# A minibinder against a bacterial DUF4399 domain-containing protein

Our target was a DUF4399 domain-containing protein from bacteria.

Target sequence: MDNYIPSAKDIIGASPLFAIDNEAPAKLIVDPPLPEPLAQGRVFIQYRTENLRLLPVFGKGALDVSPRIGHIHITVDDAPWHFVDSSGETIILVGLEPGPHKVLIELADPMHKVITSETVKFTLPDPKKS

Starting binder sequence: QRNHDELQIYEALFIFVEFQGDYLAITVVSATDAAIREMKAAIREFVEEMGFSERDLRLAHRILESFVLRWRLRNQ

Here is the predicted structure of the unmutated complex.
């Protein structure tokens, strides 16, 4: 098998990069919600990725870009939809009802296929009960 | 001249919400009260069109407000 040597069109997207198949696996690291905001009814979840760049670039062509590109999907509780974030900034959720919640954070490729995920569970205080 | 007017209009419209299948993409570059109202209405239309519940609508509005808060904290 010949060594892969990408053409100029293979690397025009993100330069000076090679499109390669042997990138290390992408990882998603999610911290527990920050406790001080949580006590005030606000959810601050910090996260980061390894071996994947968070960028708002989508579509089949973006699958060929190296280093790997992707984003996260965020599902609150069991909502039938999720929202997308490519920023890497702290996830902030306000206005959620008191009581238990879960947040599913999925690392996804540019075609929205899930690579890996983490679930964060927490309980928001009821200001009327305290 | 079109360049100056386009930049002002584009900035006023910089809450972008994309609905494709089961995902919602929100980008906030500038958040005026008018832009927030427009996006809440767009989210309501999406939720109603998909047959989602009023609870799902309230959650989607909370998500928009959360993105706006993050934008304000970043820019304050």
């Amino acid at each position: 098998m010949d060594n892969y040597i990408p053409s100029a069109k293979d690397i025009i997207g993100a330069s000076p990069l090679f499109a390669i198949d042997n990138e290390a696996p992408a990882k998603l690291i999610v911290d527990p919600p920050l406790p001080e905001p949580l006590a005030q009814g606000r959810v601050f979840i910090q996260y980061r990725t390894e071996n994947l760049r968070l960028l708002p670039v989508f579509g089949k062509g973006a699958l060929d870009v190296s280093p790997r590109i992707g984003h996260i999907h965020i599902t609150v509780d069991d909502a039938p939809w999720h929202f997308v974030d490519s920023s890497g900034e702290t996830i902030i959720l306000v206005g959620l009802e008191p009581g238990p919640h879960k947040v599913l954070i999925e690392l996804a490729d540019p075609m929205h296929k899930v690579i890996t995920s983490e679930t964060v569970k927490f309980t928001l205080p009821d200001p009327k009960k305290s | 001249q079109r360049n100056h007017d386009e930049l002002q209009i584009y900035e006023a419209l910089f809450i972008f919400v994309e609905f494709q299948g089961d995902y919602l993409a929100i980008t906030v570059v500038s958040a005026t009260d008018a832009a927030i109202r427009e996006m809440k209405a767009a989210i309501r239309e999406f939720v109603e069109e998909m047959g989602f519940s009023e609870r799902d609508l309230r959650l989607a509005h909370r998500i928009l407000e959360s993105f706006v808060l993050r934008w304000r904290l970043r820019n304050q």

Every structure and binding effect here was computed, and none was measured.

## Along the binder's helix 2

In round 1, E65->I rendered the binder neither more nor less potent in predicted binding. The glutamate, on helix 2, only grazed the target's V94, and so did the isoleucine. A hydrophobic side chain presumably had little to offer from so far out on the rim, and the starting design remained the running best.

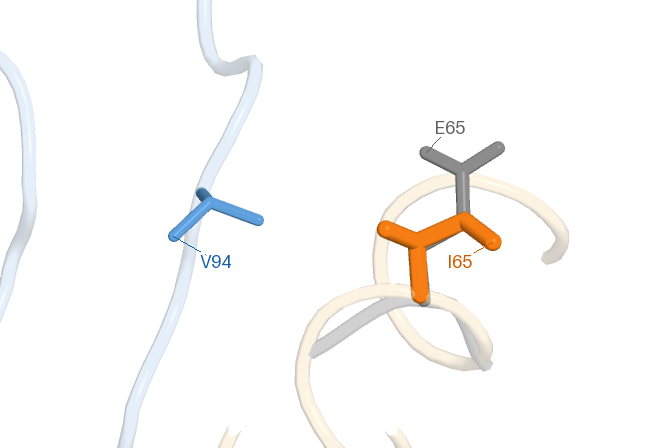
E65->I beside target V94, with the old side chain in gray, the new one in orange and the target in blue. The close-ups each come from a single predicted structure, whose polar contacts are dashed; only those that persist from model to model count as bonds in the text.

Round 2 predicted that, should A60->R be adopted, the target would be held far more weakly. The binder's alanine rested against the target's W81, whereas the arginine variant could not be placed reliably on the target. We can infer that a space suited to a methyl group had no room for a long, charged chain. A60 stayed.

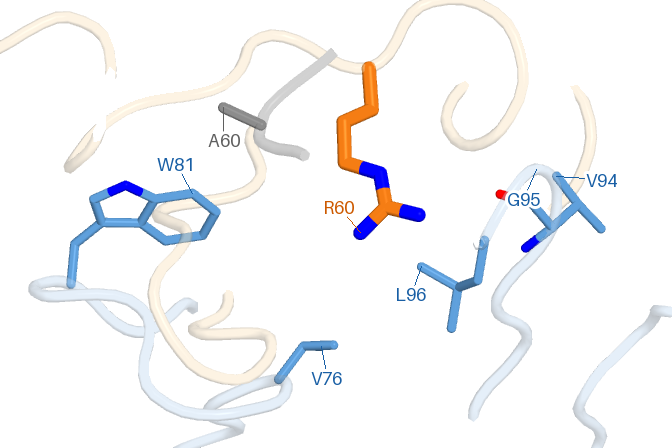
A60->R laid onto the earlier design's pose, with target V76, W81, V94, G95 and L96.

Round 3 put L69->Y in the binder: likely a better binder than the running best. Leucine had touched only the target's V94. Tyrosine kept that contact, spread across target R42, F44 and I92, and hydrogen-bonded to R42. A broad ring with a polar tip seemed well matched to a hydrophobic patch bordered by an arginine, and Y69 was carried forward.

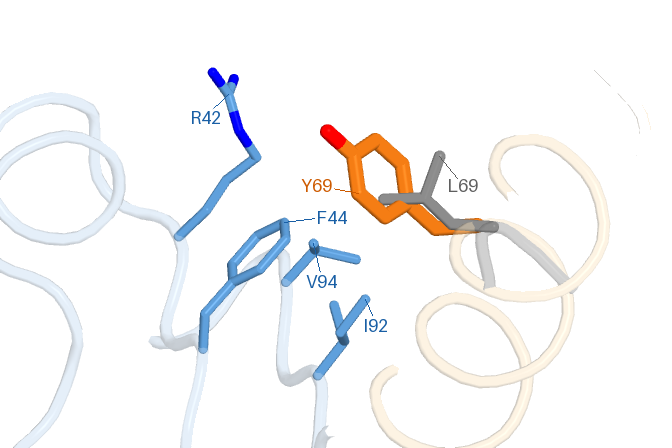
L69->Y with target R42, F44, I92 and V94.

With L59->F, in round 4, the binder likely ranked far below the running best. Leucine had nestled against the target's V76 and W81, but phenylalanine left no trustworthy model of the complex. Both side chains are hydrophobic, so the trouble was probably the size and rigidity of the ring. We kept leucine.

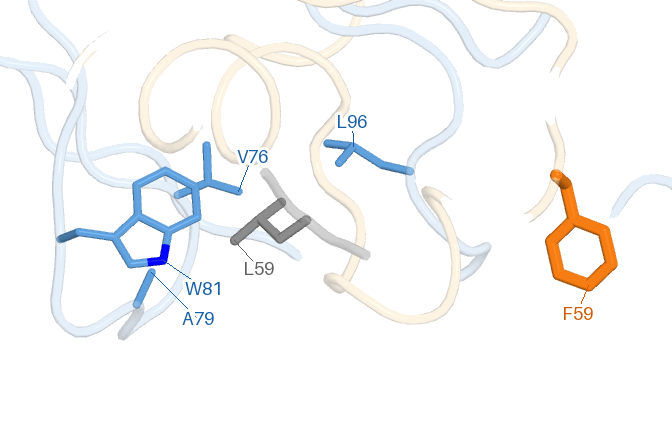
L59->F overlaid on the earlier design's pose, among target V76, A79, W81 and L96.

In round 5, D56->Y left the binder's predicted potency about where it was. Aspartate had leaned on the target's P80. Tyrosine covered more of that loop, from D78 through P80, and hydrogen-bonded to the backbone of D78. Notice that a wider footprint did not by itself improve the design. D56 was retained.

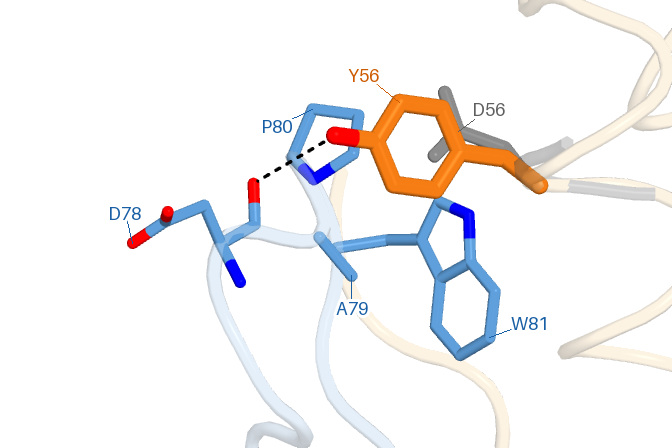
D56->Y alongside target D78, A79, P80 and W81.

Were round 6's R74->P adopted, the modelled hold on the target would be weaker. Arginine had formed a salt bridge with the target's E89, while proline made no lasting contact. Farther away, the backbone hydrogen bonds from binder D22 to target H82 and from binder L24 to target V84 disappeared, as did L24's contact with target F83. Proline lacks the backbone hydrogen that helices rely on, so it may have disturbed the binder's seating as well as removing a charge. The replacement was dropped.

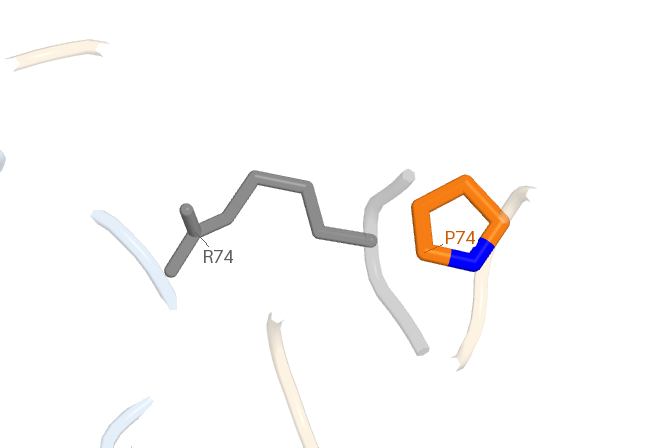
R74->P, with the old binder laid onto the new pose and no target residue near enough to draw.

Round 7 placed L59->D in the binder: likely a poorer binder than the running best. Aspartate still met the target's W81 but no longer reached V76, and a new contact between binder R62 and target L96 did not make up the difference. A short, charged group was presumably ill suited to these nonpolar neighbours. Taken with the phenylalanine result, this suggested a site for a medium-sized aliphatic side chain, and L59 stayed.

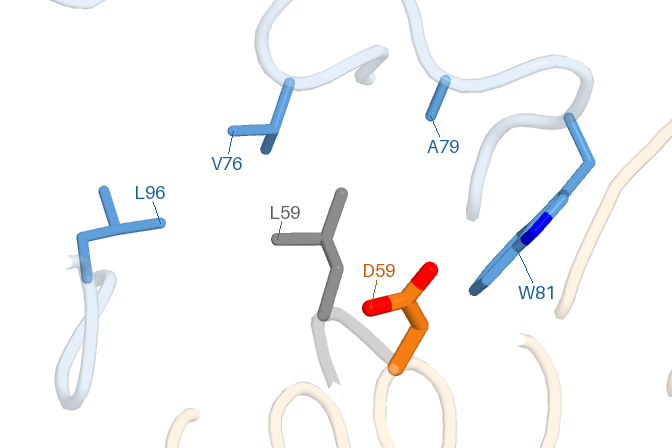
L59->D among target V76, A79, W81 and L96.

## Strand 3 and the polar contacts of helix 2

With Y23->F, in round 8, the binder likely ranked alongside the running best. On the binder's strand 3, tyrosine lay against the target's H82 and H112. Phenylalanine did the same and also touched target V84. The hydroxyl apparently contributed little in either direction, and the running best was unchanged.

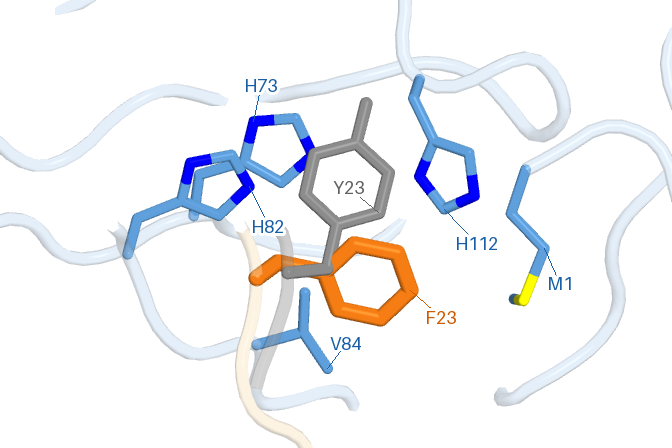
Y23->F with target M1, H73, H82, V84 and H112.

In round 9, R70->K made the binder no more and no less potent, as computed. Arginine had formed salt bridges with the target's D85 and E89, rested on I92 and hydrogen-bonded to the backbone of T90. Lysine preserved all of this except the bridge to D85, while binder L24 lost touch with target F83. Another long, positive side chain seemed able to do most of the job at this acidic spot, but we continued with R70.

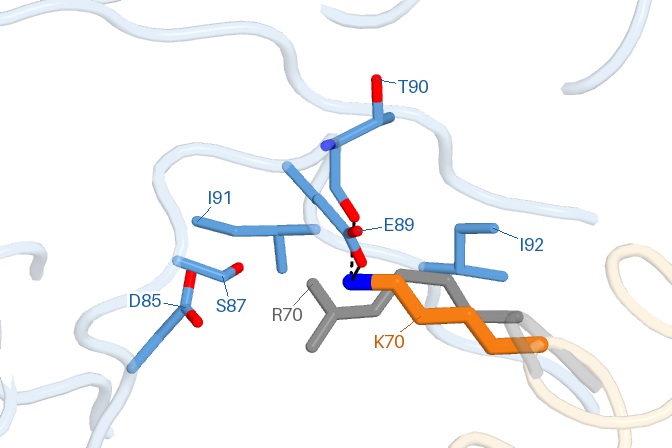
R70->K facing target D85, E89, T90 and I92.

Should S66->Y be adopted, round 10 predicted, the target would be gripped much more weakly. Serine sat against the target's L93 and hydrogen-bonded to the backbone of V94. With tyrosine, no dependable bound arrangement emerged. Helix 2 probably ran too close to the target's strand here to admit a ring, so S66 remained.

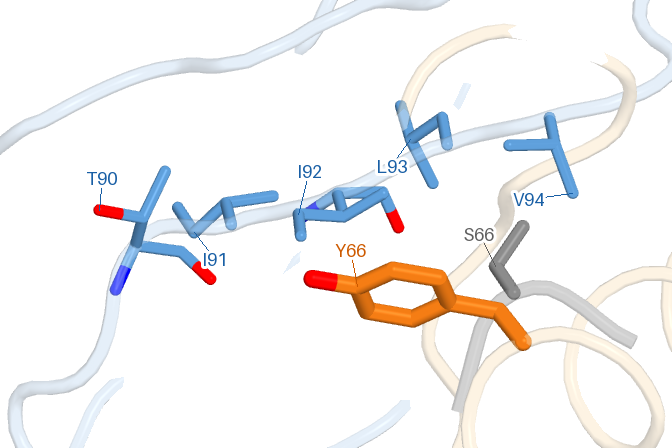
S66->Y superimposed on the earlier design's pose, beside target T90 through V94.

## The binder's N-terminus and the surroundings of target W81 and F83

Round 11 introduced R2->P in the binder: likely on par with the running best. Neither residue made steady contact with the target from this N-terminal loop. Unlike the proline at binder position 74, this one removed no salt bridge to the target and lay outside a helix, which may be why it was tolerated. It was not carried forward.

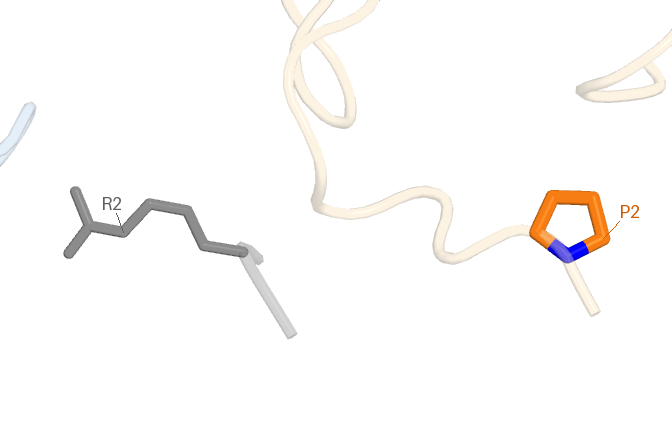
R2->P, with the old binder overlaid on the new pose and no target residue within drawing range.

With F46->W, in round 12, the binder likely ranked far above the running best. From helix 1, phenylalanine had not engaged the target in any sustained way. The larger tryptophan reached the target's W81, and binder D22 and D56 now touched that same residue. The indole plausibly helped close a pocket around W81, shielding more of its ring from water. W46 joined Y69 in the running best.

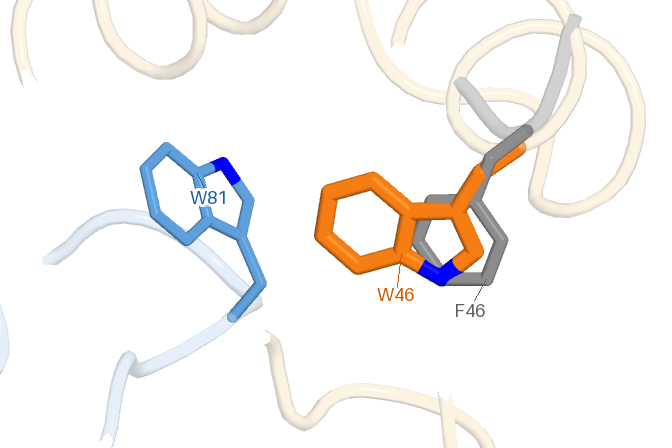
F46->W next to target W81.

In round 13, I63->L rendered the binder far less potent in predicted binding. Like isoleucine, leucine contacted the target's W81 and F83 from helix 2. Binder D22 and D56, however, stopped pressing against W81, although D56 gained a backbone hydrogen bond to it. These shifts did not fully explain so large a loss. Perhaps moving the branch point of the side chain was enough to spoil a close fit. We kept I63.

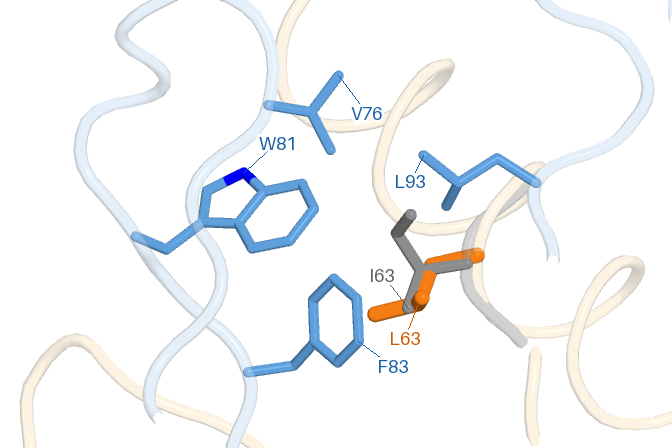
I63->L among target V76, W81, F83 and L93.

Were F67->N adopted from round 14, the expected hold on the target would be weaker. Phenylalanine, a turn farther along helix 2, had lain against the target's F83. Asparagine found no steady partner, and binder D22 and D56 again lost their packing against target W81. A small polar amide presumably could not stand in for an aromatic face, so F67 stayed.

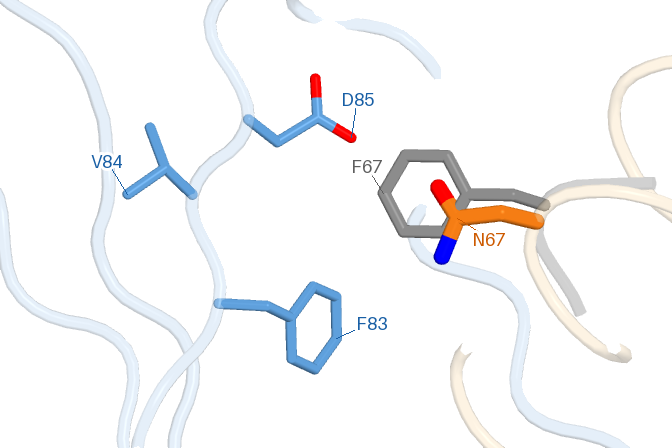
F67->N near target F83, V84 and D85.

## The binder's strand 3 and helix 1

Round 15 set Y23->I in the binder: likely a better binder than the running best. Isoleucine touched the target's H82 and H112, just as tyrosine had, and elsewhere binder D56 gained a hydrogen bond to target W81. The local contacts therefore offered no clear reason. Since phenylalanine had made no real difference here, one possibility is that a beta-branched residue steadied strand 3, which paired with the target's backbone. I23 was carried forward.

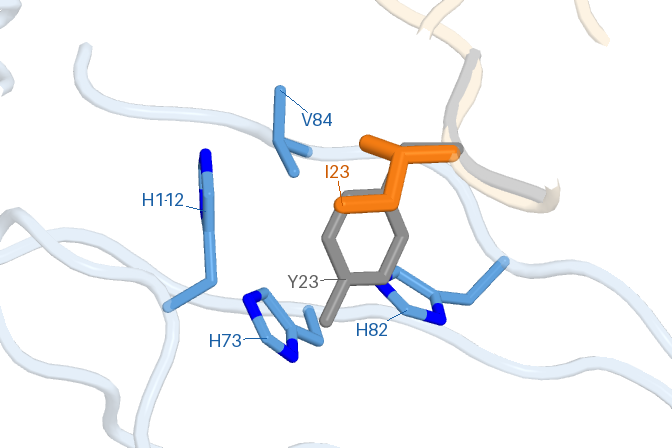
Y23->I with target H73, H82, V84 and H112.

With E49->D, in round 16, the binder likely ranked level with the running best. Neither side chain had a lasting contact with the target from this position on helix 1. Shortening it while keeping its charge presumably changed little at the interface, and E49 was retained.

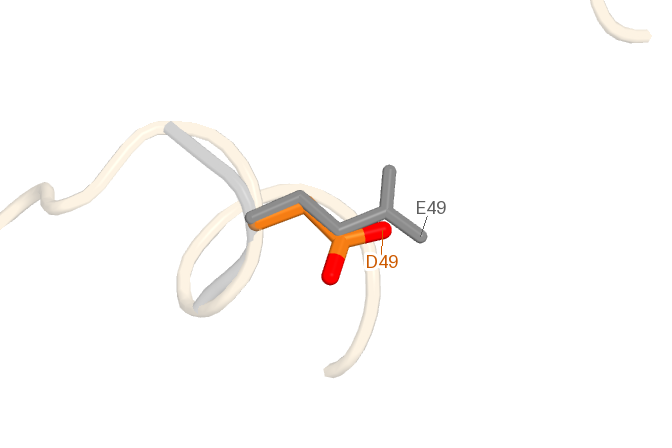
E49->D, with no target residue close enough to show.

## The interface as a whole

The best design of the series combined Y23->I/F46->W/L69->Y. It ranked far above the start in predicted binding, and its interface was modelled with confidence.

Final binder sequence: QRNHDELQIYEALFIFVEFQGDILAITVVSATDAAIREMKAAIREWVEEMGFSERDLRLAHRILESFVYRWRLRNQ

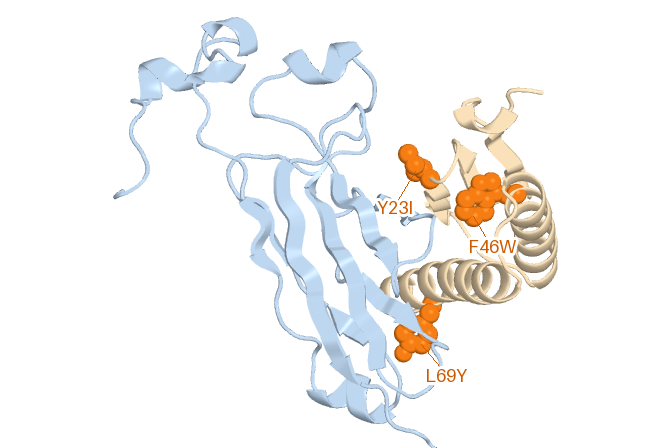
The whole final complex, with the target in pale blue, the binder in pale orange and the side chains changed by Y23->I/F46->W/L69->Y as orange spheres.

So what did this target want? Above all, the predictions favored a closely fitted hydrophobic pocket around its W81 and F83. On the binder, that meant tryptophan at 46, leucine at 59, a small alanine at 60, isoleucine at 63 and an aromatic ring at 67. Added size paid off at 46, where the old side chain had fallen short of the target.

Along the target's strands, the predictions favored keeping the backbone pairing of binder D22 and L24 with target H82 and V84, with isoleucine between them at 23. They also favored a small hydrogen-bonding serine at binder position 66, and tyrosine at 69 to cover target R42, F44, I92 and V94. Opposite the target's E89, the preferred design carried positive side chains at 70 and 74, with lysine about as good as arginine at 70.

Replacements at binder positions 2, 49 and 65, which had little or no contact with the target, brought no predicted gain. The things to avoid, by these predictions, were bulk at 60 or 66, a ring or a negative charge at 59, a small polar residue at 67, proline at 74, and even the seemingly mild exchange of isoleucine for leucine at 63.